The surface this binder covers is mostly helical. One stretch is lined with arginines and lysines, and beside it lie a tyrosine, a phenylalanine and a leucine from the far end of the chain. It belongs to a GAF domain of the dog rod cGMP-specific 3',5'-cyclic phosphodiesterase subunit beta.

Target sequence: NMERVVFKILRRLCTILRADRCSLFMYRQRNGVAELATRLFSVQPGSALEDCLVPPDSEIVFPLDIGVVGHVAQTKKMVNVQDVTECPHFSPFADELTGYETRNILATPIMNGKDVVAVIMALNKLDGPCFTSEDEDVFLKYLNFGTLNL

The binder is a 77-residue minibinder that meets this surface with two helices.

Starting sequence: SNLKGLSPKELRKARQKARIMRNFYKIIKRKEKLERKLKRAKKSGKLSKKKLKKFQRRFDRIDIKFDNYVHMYDAVN

A model of the two together, with the target as the first chain:
Amino acid sequence: NMERVVFKILRRLCTILRADRCSLFMYRQRNGVAELATRLFSVQPGSALEDCLVPPDSEIVFPLDIGVVGHVAQTKKMVNVQDVTECPHFSPFADELTGYETRNILATPIMNGKDVVAVIMALNKLDGPCFTSEDEDVFLKYLNFGTLNL
Amino acid sequence: SNLKGLSPKELRKARQKARIMRNFYKIIKRKEKLERKLKRAKKSGKLSKKKLKKFQRRFDRIDIKFDNYVHMYDAVN
């Protein structure tokens, strides 16, 4: 199914980008309010799909005006946040829930035509201070391939 | 993609992409099968250092094919 393919791409991307983890947020509207909800959370090179799939009762949900995820969905543009302490769009909400420390982010919308369908985030470059422009290119290449069925 | 109303050139590209995706799904299934074999070997205690290296080489070969299909798909467009 669709999550299986995206999961394999994200797991591969973690290795190639040297990102600590990657997550998938699905766009949806509920009662006319747009939001992003976790579907695959904290994918790492050694992860199993069943450990990353998020059931409805465990979703982390971001309204469009909250966090880097919401910002990416609104602008429909990739962002490379080199230092979250200098990013006005960064929200520590998910970090506080999970005990994780986000330092830098590479995030991009997944589009169907002009409509956002998902946001993908890679967190914490492992072998440098932040994600490079070369990382951005690899990120987009693999995601353009891996998200065709979203 | 929707094949209805495509030019001959667009149709050829769509067919190329479809072939790449079908082969990619085969690679995913091979990787999943190999992952299940490794999991069973770990559970049974029958996983020597030599066998682990064999699994690693097989995973490396599969990952090369994985990456090649991503590159091939990208190159069509």
């Amino acid at each position: 199914n669709m999550e299986r393919v995206v999961f394999k791409i994200l797991r591969r991307l973690c290795t190639i980008l040297r990102a600590d983890r990657c997550s998938l947020f699905m766009y949806r509207q509920r009662n006319g309010v747009a939001e992003l909800a976790t579907r695959l959370f904290s994918v790492q090179p050694g992860s199993a799909l069943e450990d990353c799939l998020v059931p409805p009762d465990s979703e982390i949900v971001f309204p469009l005006d909250i966090g880097v995820v919401g910002h990416v969905a609104q602008t429909k543009k990739m962002v490379n946040v080199q230092d979250v302490t200098e990013c006005p769009h960064f929200s520590p909400f998910a970090d506080e829930l999970t005990g994780y420390e986000t330092r830098n982010i590479l995030a991009t919308p997944i589009m169907n035509g002009k409509d956002v369908v998902a946001v993908i985030m890679a967190l914490n470059k492992l072998d440098g201070p932040c994600f490079t422009s070369e990382d951005e290119d690899v990120f987009l290449k693999y995601l353009n391939f891996g998200t065709l069925n979203l | 993609s929707n094949l209805k109303g495509l030019s001959p050139k667009e149709l050829r590209k769509a067919r190329q992409k479809a072939r790449i995706m079908r082969n990619f799904y085969k690679i995913i299934k091979r990787k999943e099968k190999l992952e299940r074999k490794l999991k069973r070997a770990k559970k049974s205690g029958k996983l020597s250092k030599k066998k682990l290296k064999k699994f690693q080489r097989r995973f490396d070969r599969i990952d090369i094919k994985f990456d090649n299909y991503v590159h091939m798909y990208d190159a069509v467009n």

Every structure and binding verdict here is a prediction from a modeled interface, with nothing measured. Mutations are always in the binder, and each design is compared with the parent sequence, meaning the best one so far.

## Design 1: F66W

What's the binding verdict on F66W?

Prediction: Unfavorable, with much weaker binding. Phe66, on the binder's second helix, rests against target Lys8, Ile9 and Arg12. With tryptophan there, no reliable bound arrangement emerges, perhaps because the larger ring does not fit. Phe66 stays.

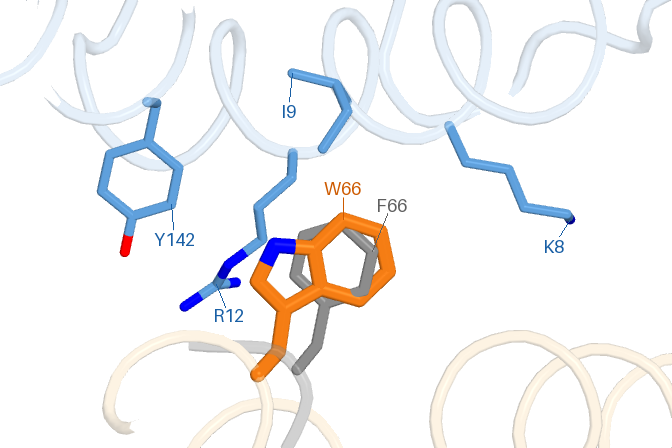
F66W beside target Lys8, Ile9, Arg12 and Tyr142, with the old side chain gray, the new one orange and target residues blue. In every panel, a dashed line is a polar contact in that particular model; the text counts only contacts that most of the models share.

## Design 2: I28V

How would you characterize the impact of I28V on the bound state?

Prediction: The bound state is essentially unaltered. Ile28, on the binder's first helix, touches target Val5 and Lys8. The smaller valine reaches only Lys8, so the Val5 contact seems dispensable. The parent sequence keeps isoleucine.

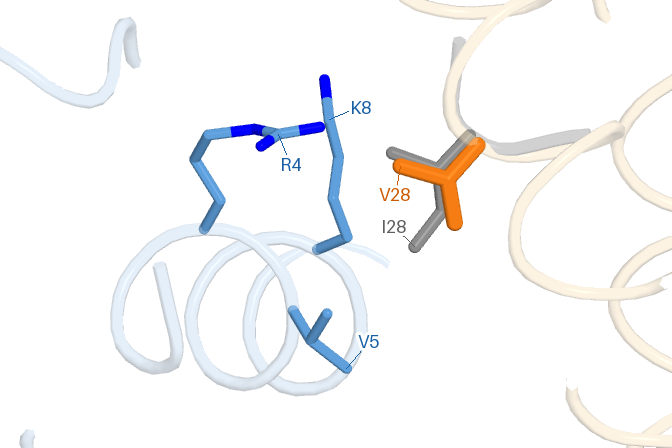
I28V beside target Arg4, Val5 and Lys8.

## Design 3: K39E+F66Y

Does K39E+F66Y help or hurt?

Prediction: It hurts badly. Binder Lys39 only grazes target Glu50, while binder Phe66 is well packed, and without them the complex becomes uncertain. Glutamate may repel Glu50, or tyrosine's hydroxyl may be hard to bury. Neither is kept.

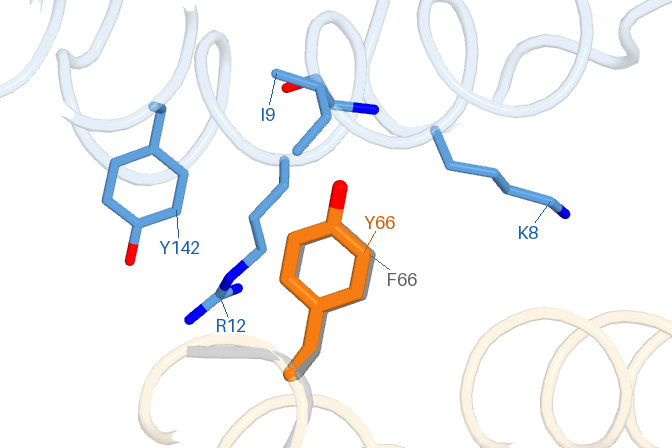
F66Y overlaid on the parent pose, near target Lys8, Ile9, Arg12 and Tyr142.

## Design 4: I28M

What's the verdict on I28M?

Prediction: Unfavorable, with far weaker binding. The binder has no convincing placement once methionine replaces the isoleucine against target Val5 and Lys8. Since valine is tolerated, this spot may prefer a compact, branched side chain to a long, flexible one. Ile28 stays.

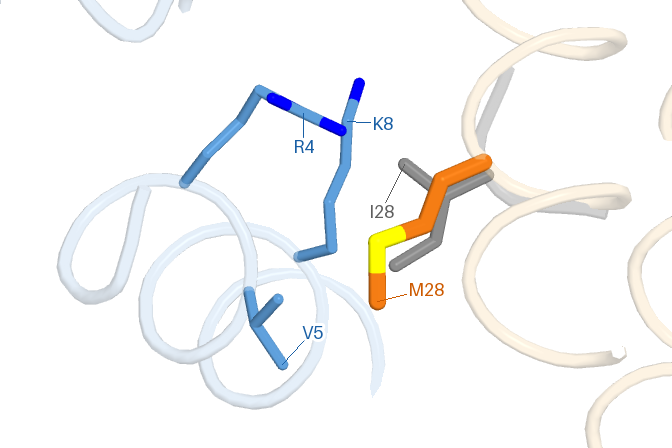
I28M overlaid on the parent pose, near target Arg4, Val5 and Lys8.

## Design 5: I20R+E35Y

How does I20R+E35Y affect the bound state?

Prediction: It is strongly destabilized. Binder Ile20 brushes target Phe145, and binder Glu35 forms salt bridges with target Lys8 and Arg11. Removing an acid and adding a base plausibly suits this positive surface poorly. The design has no dependable pose and is dropped.

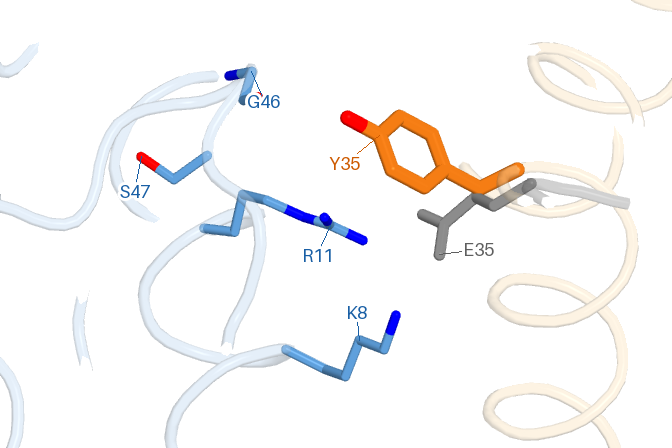
E35Y overlaid on the parent pose, near target Lys8 and Arg11.

## Design 6: F24M

Does F24M help or hurt?

Prediction: It hurts a great deal. Binder Phe24 lies against target Phe145, and methionine leaves the docking unresolved. Both side chains are hydrophobic, which suggests that the flat aromatic ring itself matters. Phe24 stays.

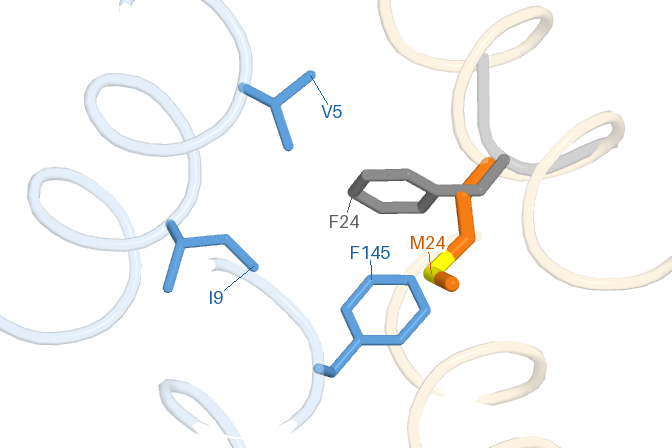
F24M overlaid on the parent pose, near target Val5, Ile9 and Phe145.

## Design 7: D67W+Y69W

What's the binding verdict on D67W+Y69W?

Prediction: Unfavorable, with much weaker binding. Binder Asp67 makes a salt bridge to target Arg12 and a hydrogen bond to target Tyr142, while binder Tyr69 skims target Phe145. The tryptophans remove that charge pairing and add bulk, either of which could explain why no clear complex forms. Both are discarded.

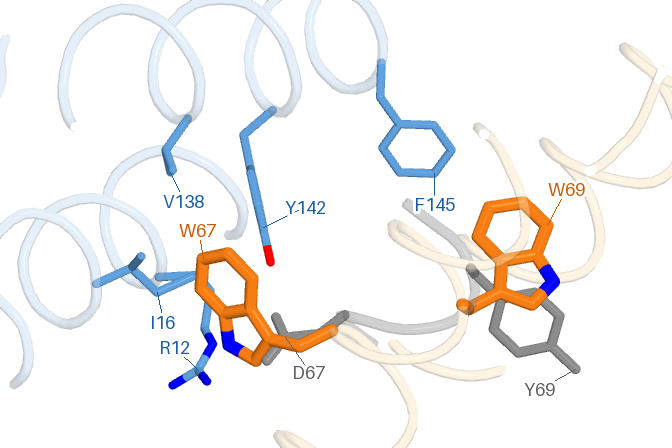
D67W+Y69W overlaid on the parent pose, near target Arg12, Tyr142 and Phe145.

## Design 8: Y25I+V70F

What does Y25I+V70F do to the bound state?

Prediction: It is greatly destabilized. Binder Tyr25 touches target Val5 and hydrogen-bonds to target Asn149. Binder Val70 nestles among target Lys141, Tyr142 and Phe145, where phenylalanine may be too large. With no trustworthy structure, the effects cannot be separated, and the parent sequence stands.

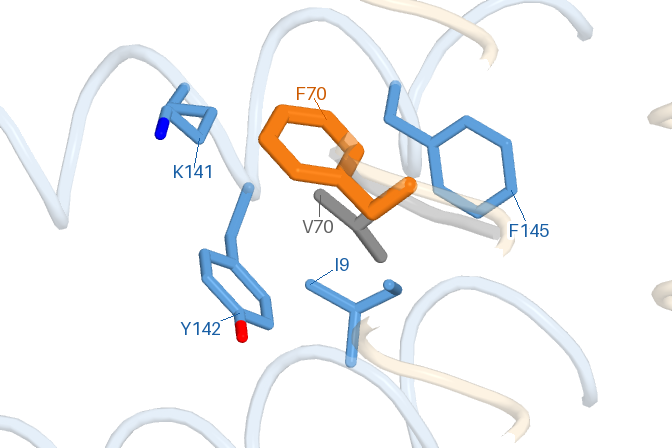
V70F overlaid on the parent pose, near target Lys141, Tyr142 and Phe145.

## Design 9: F24N+E32T

Does F24N+E32T help or hurt?

Prediction: It hurts severely. Asparagine puts a polar group where a ring met target Phe145. Threonine removes the charge of binder Glu32, which pairs with target Arg4 and leans on target Lys8. Either loss could account for the uncertain docking, and neither mutation is kept.

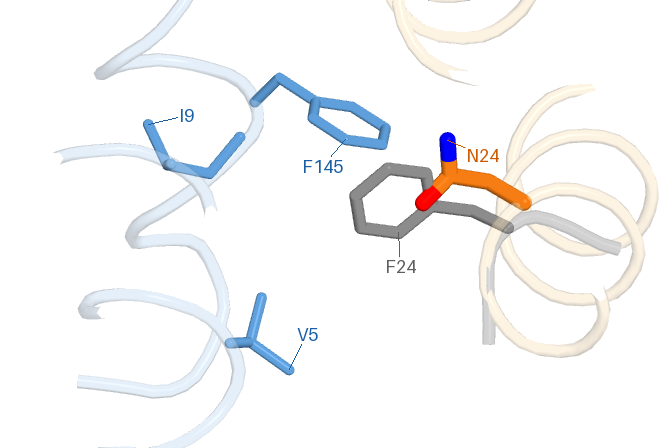
F24N overlaid on the parent pose, near target Val5, Ile9 and Phe145.

## Design 10: E32D+Y69S

What's the verdict on E32D+Y69S?

Prediction: Favorable, with much stronger binding. Where binder Glu32 forms a salt bridge only with target Arg4, Asp32 pairs with target Lys8 as well. The shorter side chain seems to hold the same charge in a better place. Binder Ser69, like the tyrosine before it, hardly reaches target Phe145. The contacts point toward Asp32, but neither mutation is tested alone. Both enter the parent sequence.

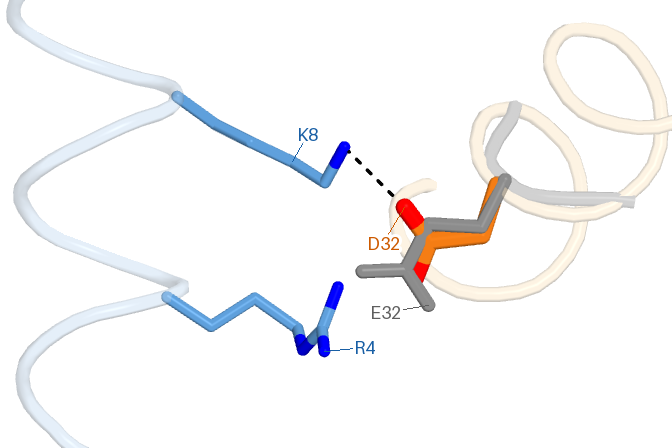
E32D beside target Arg4 and Lys8.

## Design 11: M21Y+Y73I

How would you characterize the impact of M21Y+Y73I?

Prediction: The bound state is sharply destabilized. Binder Met21 and Tyr73 cover target Phe145 and Leu148 from different helices. Reshaping both may spoil that hydrophobic fit, and no credible pose results. The pair is dropped.

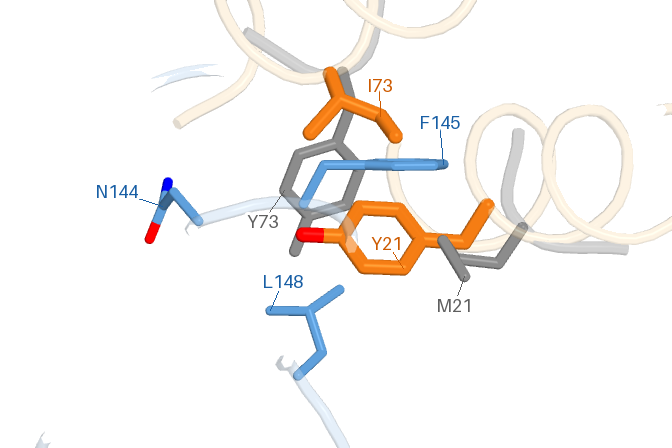
M21Y+Y73I overlaid on the parent pose, near target Phe145 and Leu148.

## Design 12: K39T+F66W

Does K39T+F66W help or hurt?

Prediction: It hurts badly. In the current parent sequence, Lys39 forms a salt bridge with target Glu50, whereas threonine makes no lasting contact. Binder Trp66 still meets target Lys8, Ile9 and Arg12, but binder Asp32 loses its bridge to target Arg4. Binder Lys31 also no longer sits near the like charge of target Arg11, apparently too little to compensate. Tryptophan may be nudging the interface out of position, consistent with its poor showing alone. Neither mutation is kept.

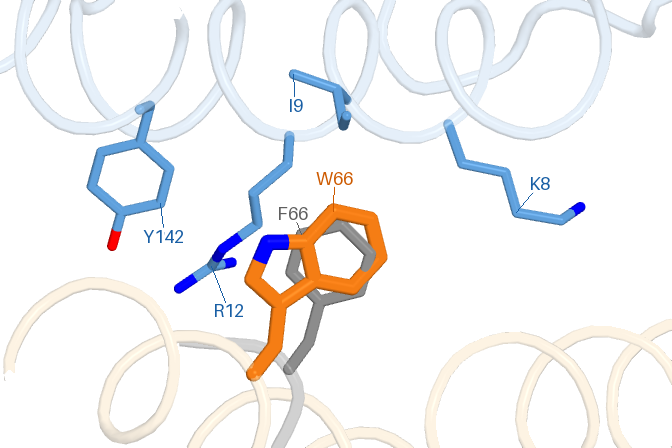
F66W beside target Lys8, Ile9, Arg12 and Tyr142.

## Design 13: D63P+D67L

What's the binding verdict on D63P+D67L?

Prediction: Unfavorable, with far weaker binding. Binder Asp63 and Asp67 both pair with target Arg12, and Asp67 also hydrogen-bonds to target Tyr142. Neither replacement can do this, and proline may distort the second helix. The design finds no settled placement and is discarded.

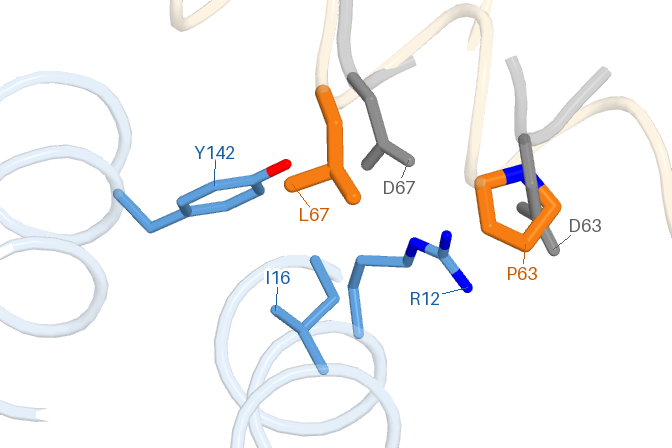
D63P+D67L overlaid on the parent pose, near target Arg12, Ile16 and Tyr142.

## Design 14: K29D+H71D

How does K29D+H71D affect the bound state?

Prediction: It is stabilized. Binder Lys29 has no consistent partner, and binder His71 only brushes target Lys141 and Tyr142. As aspartates, they form salt bridges with target Arg4 and Lys141 respectively, and binder Ile28 gains contact with Arg4 too. Peripheral positions now complement the target's charge, though each mutation's share of the gain is unknown. Both join the parent sequence.

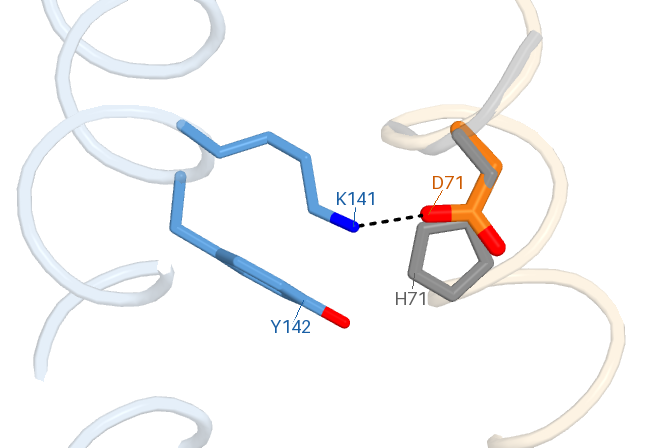
H71D beside target Lys141 and Tyr142.

## Design 15: M21V+F66P

Does M21V+F66P help or hurt?

Prediction: It hurts a great deal. Valine may fall short of target Phe145, which binder Met21 reaches. Proline removes the ring against target Lys8, Ile9 and Arg12 and probably disturbs the helix. The complex cannot be modeled reliably, and the parent sequence stands.

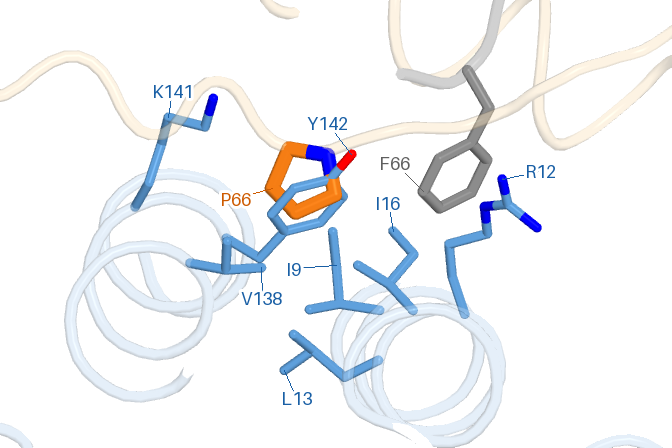
F66P overlaid on the parent pose, near target Ile9, Arg12 and Tyr142.

## Design 16: D32N+D67A

What's the verdict on D32N+D67A?

Prediction: Unfavorable, with much weaker binding. Binder Asp32 pairs with target Arg4 and Lys8, while binder Asp67 holds target Arg12 and Tyr142. The replacements add essentially no bulk, so lost charge is a likelier cause of the uncertain docking than crowding. Both aspartates stay.

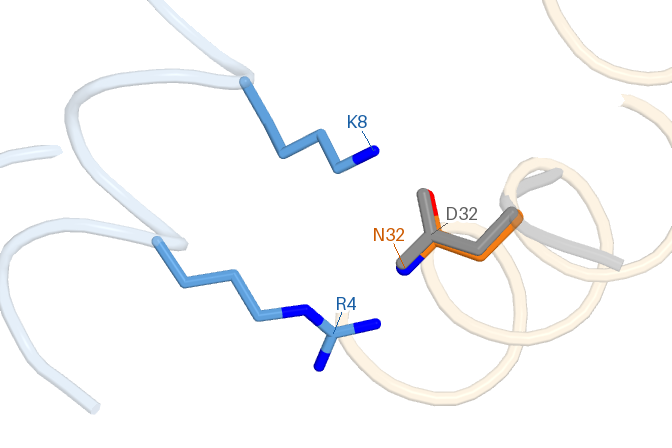
D32N overlaid on the parent pose, near target Arg4 and Lys8.

## Design 17: E35R

What does E35R do to the bound state?

Prediction: It is strongly destabilized. Binder Glu35 bridges target Lys8 and Arg11, which would probably repel an arginine. The binder adopts a different pose, with Arg35 hydrogen-bonding to the backbone of target Asn144, Phe145 and Thr147 and to the Thr147 side chain. These bonds apparently cannot make up for the original arrangement. Glu35 stays.

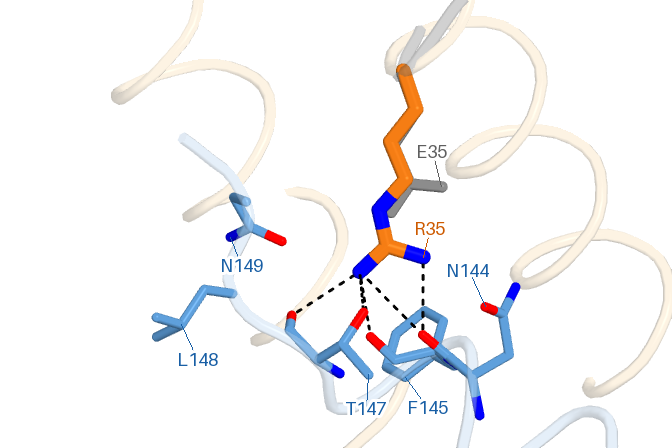
E35R near target Asn144, Phe145 and Thr147, with the parent binder overlaid on the new pose.

## Design 18: F24V+Y25A

Does F24V+Y25A help or hurt?

Prediction: It hurts severely. Binder Phe24 meets target Phe145, and binder Tyr25 reaches target Val5 and Asn149. Trimming both rings probably leaves gaps in the interface, and no convincing pose remains. Both aromatic residues stay.

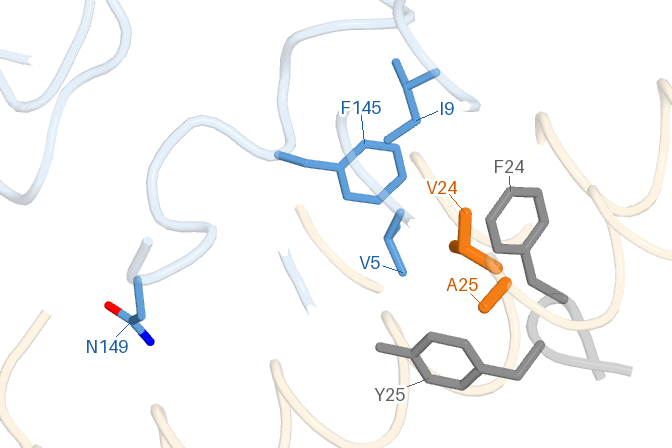
F24V+Y25A beside target Val5, Ile9, Phe145 and Asn149.

## Design 19: K31E

What's the binding verdict on K31E?

Prediction: Favorable, with stronger binding. Binder Lys31 holds a positive charge close to target Arg11. Glutamate turns that likely repulsion into salt bridges with target Lys8 and Arg11, and binder Ile28 gains a backbone hydrogen bond to target Arg4. As the only mutation here, K31E earns the credit and is carried forward.

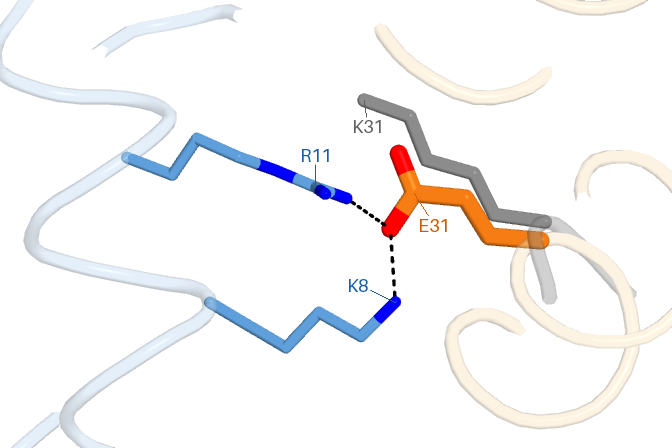
K31E beside target Lys8 and Arg11.

## What this target wants

The best design overall is design 19, which carries K29D+K31E+E32D+Y69S+H71D. Its interface is modeled with confidence, and it is predicted to bind far better than the start.

Final sequence: SNLKGLSPKELRKARQKARIMRNFYKIIDREDKLERKLKRAKKSGKLSKKKLKKFQRRFDRIDIKFDNSVDMYDAVN

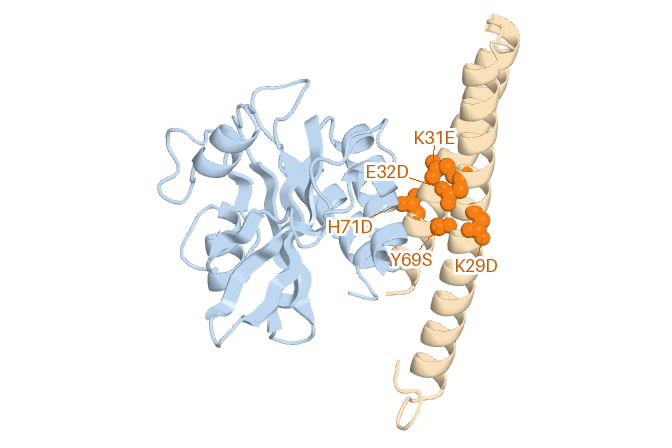
The final complex, with the target pale blue, the binder pale orange and side chains that differ from the start as orange spheres.

The predictions favor acidic side chains facing the target's basic ones. On the binder's first helix, Asp29, Glu31, Asp32 and Glu35 engage target Arg4, Lys8 and Arg11. On the second, Asp63 and Asp67 pair with target Arg12, and Asp71 with target Lys141. Reach may matter as well as charge, as the shorter acid at binder position 32 suggests.

They also favor preserving the shape of the binder's hydrophobic contacts. Single mutations support phenylalanine at positions 24 and 66 and a compact, branched isoleucine or valine at 28. Binder Met21, Tyr25, Val70 and Tyr73 look worth keeping too, although that evidence comes only from paired mutations.

The changes to avoid, according to these models, are positive charge facing target Lys8 and Arg11, loss of the binder's paired acids, extra bulk at its snug positions 66 and 70, and proline within its interface helices.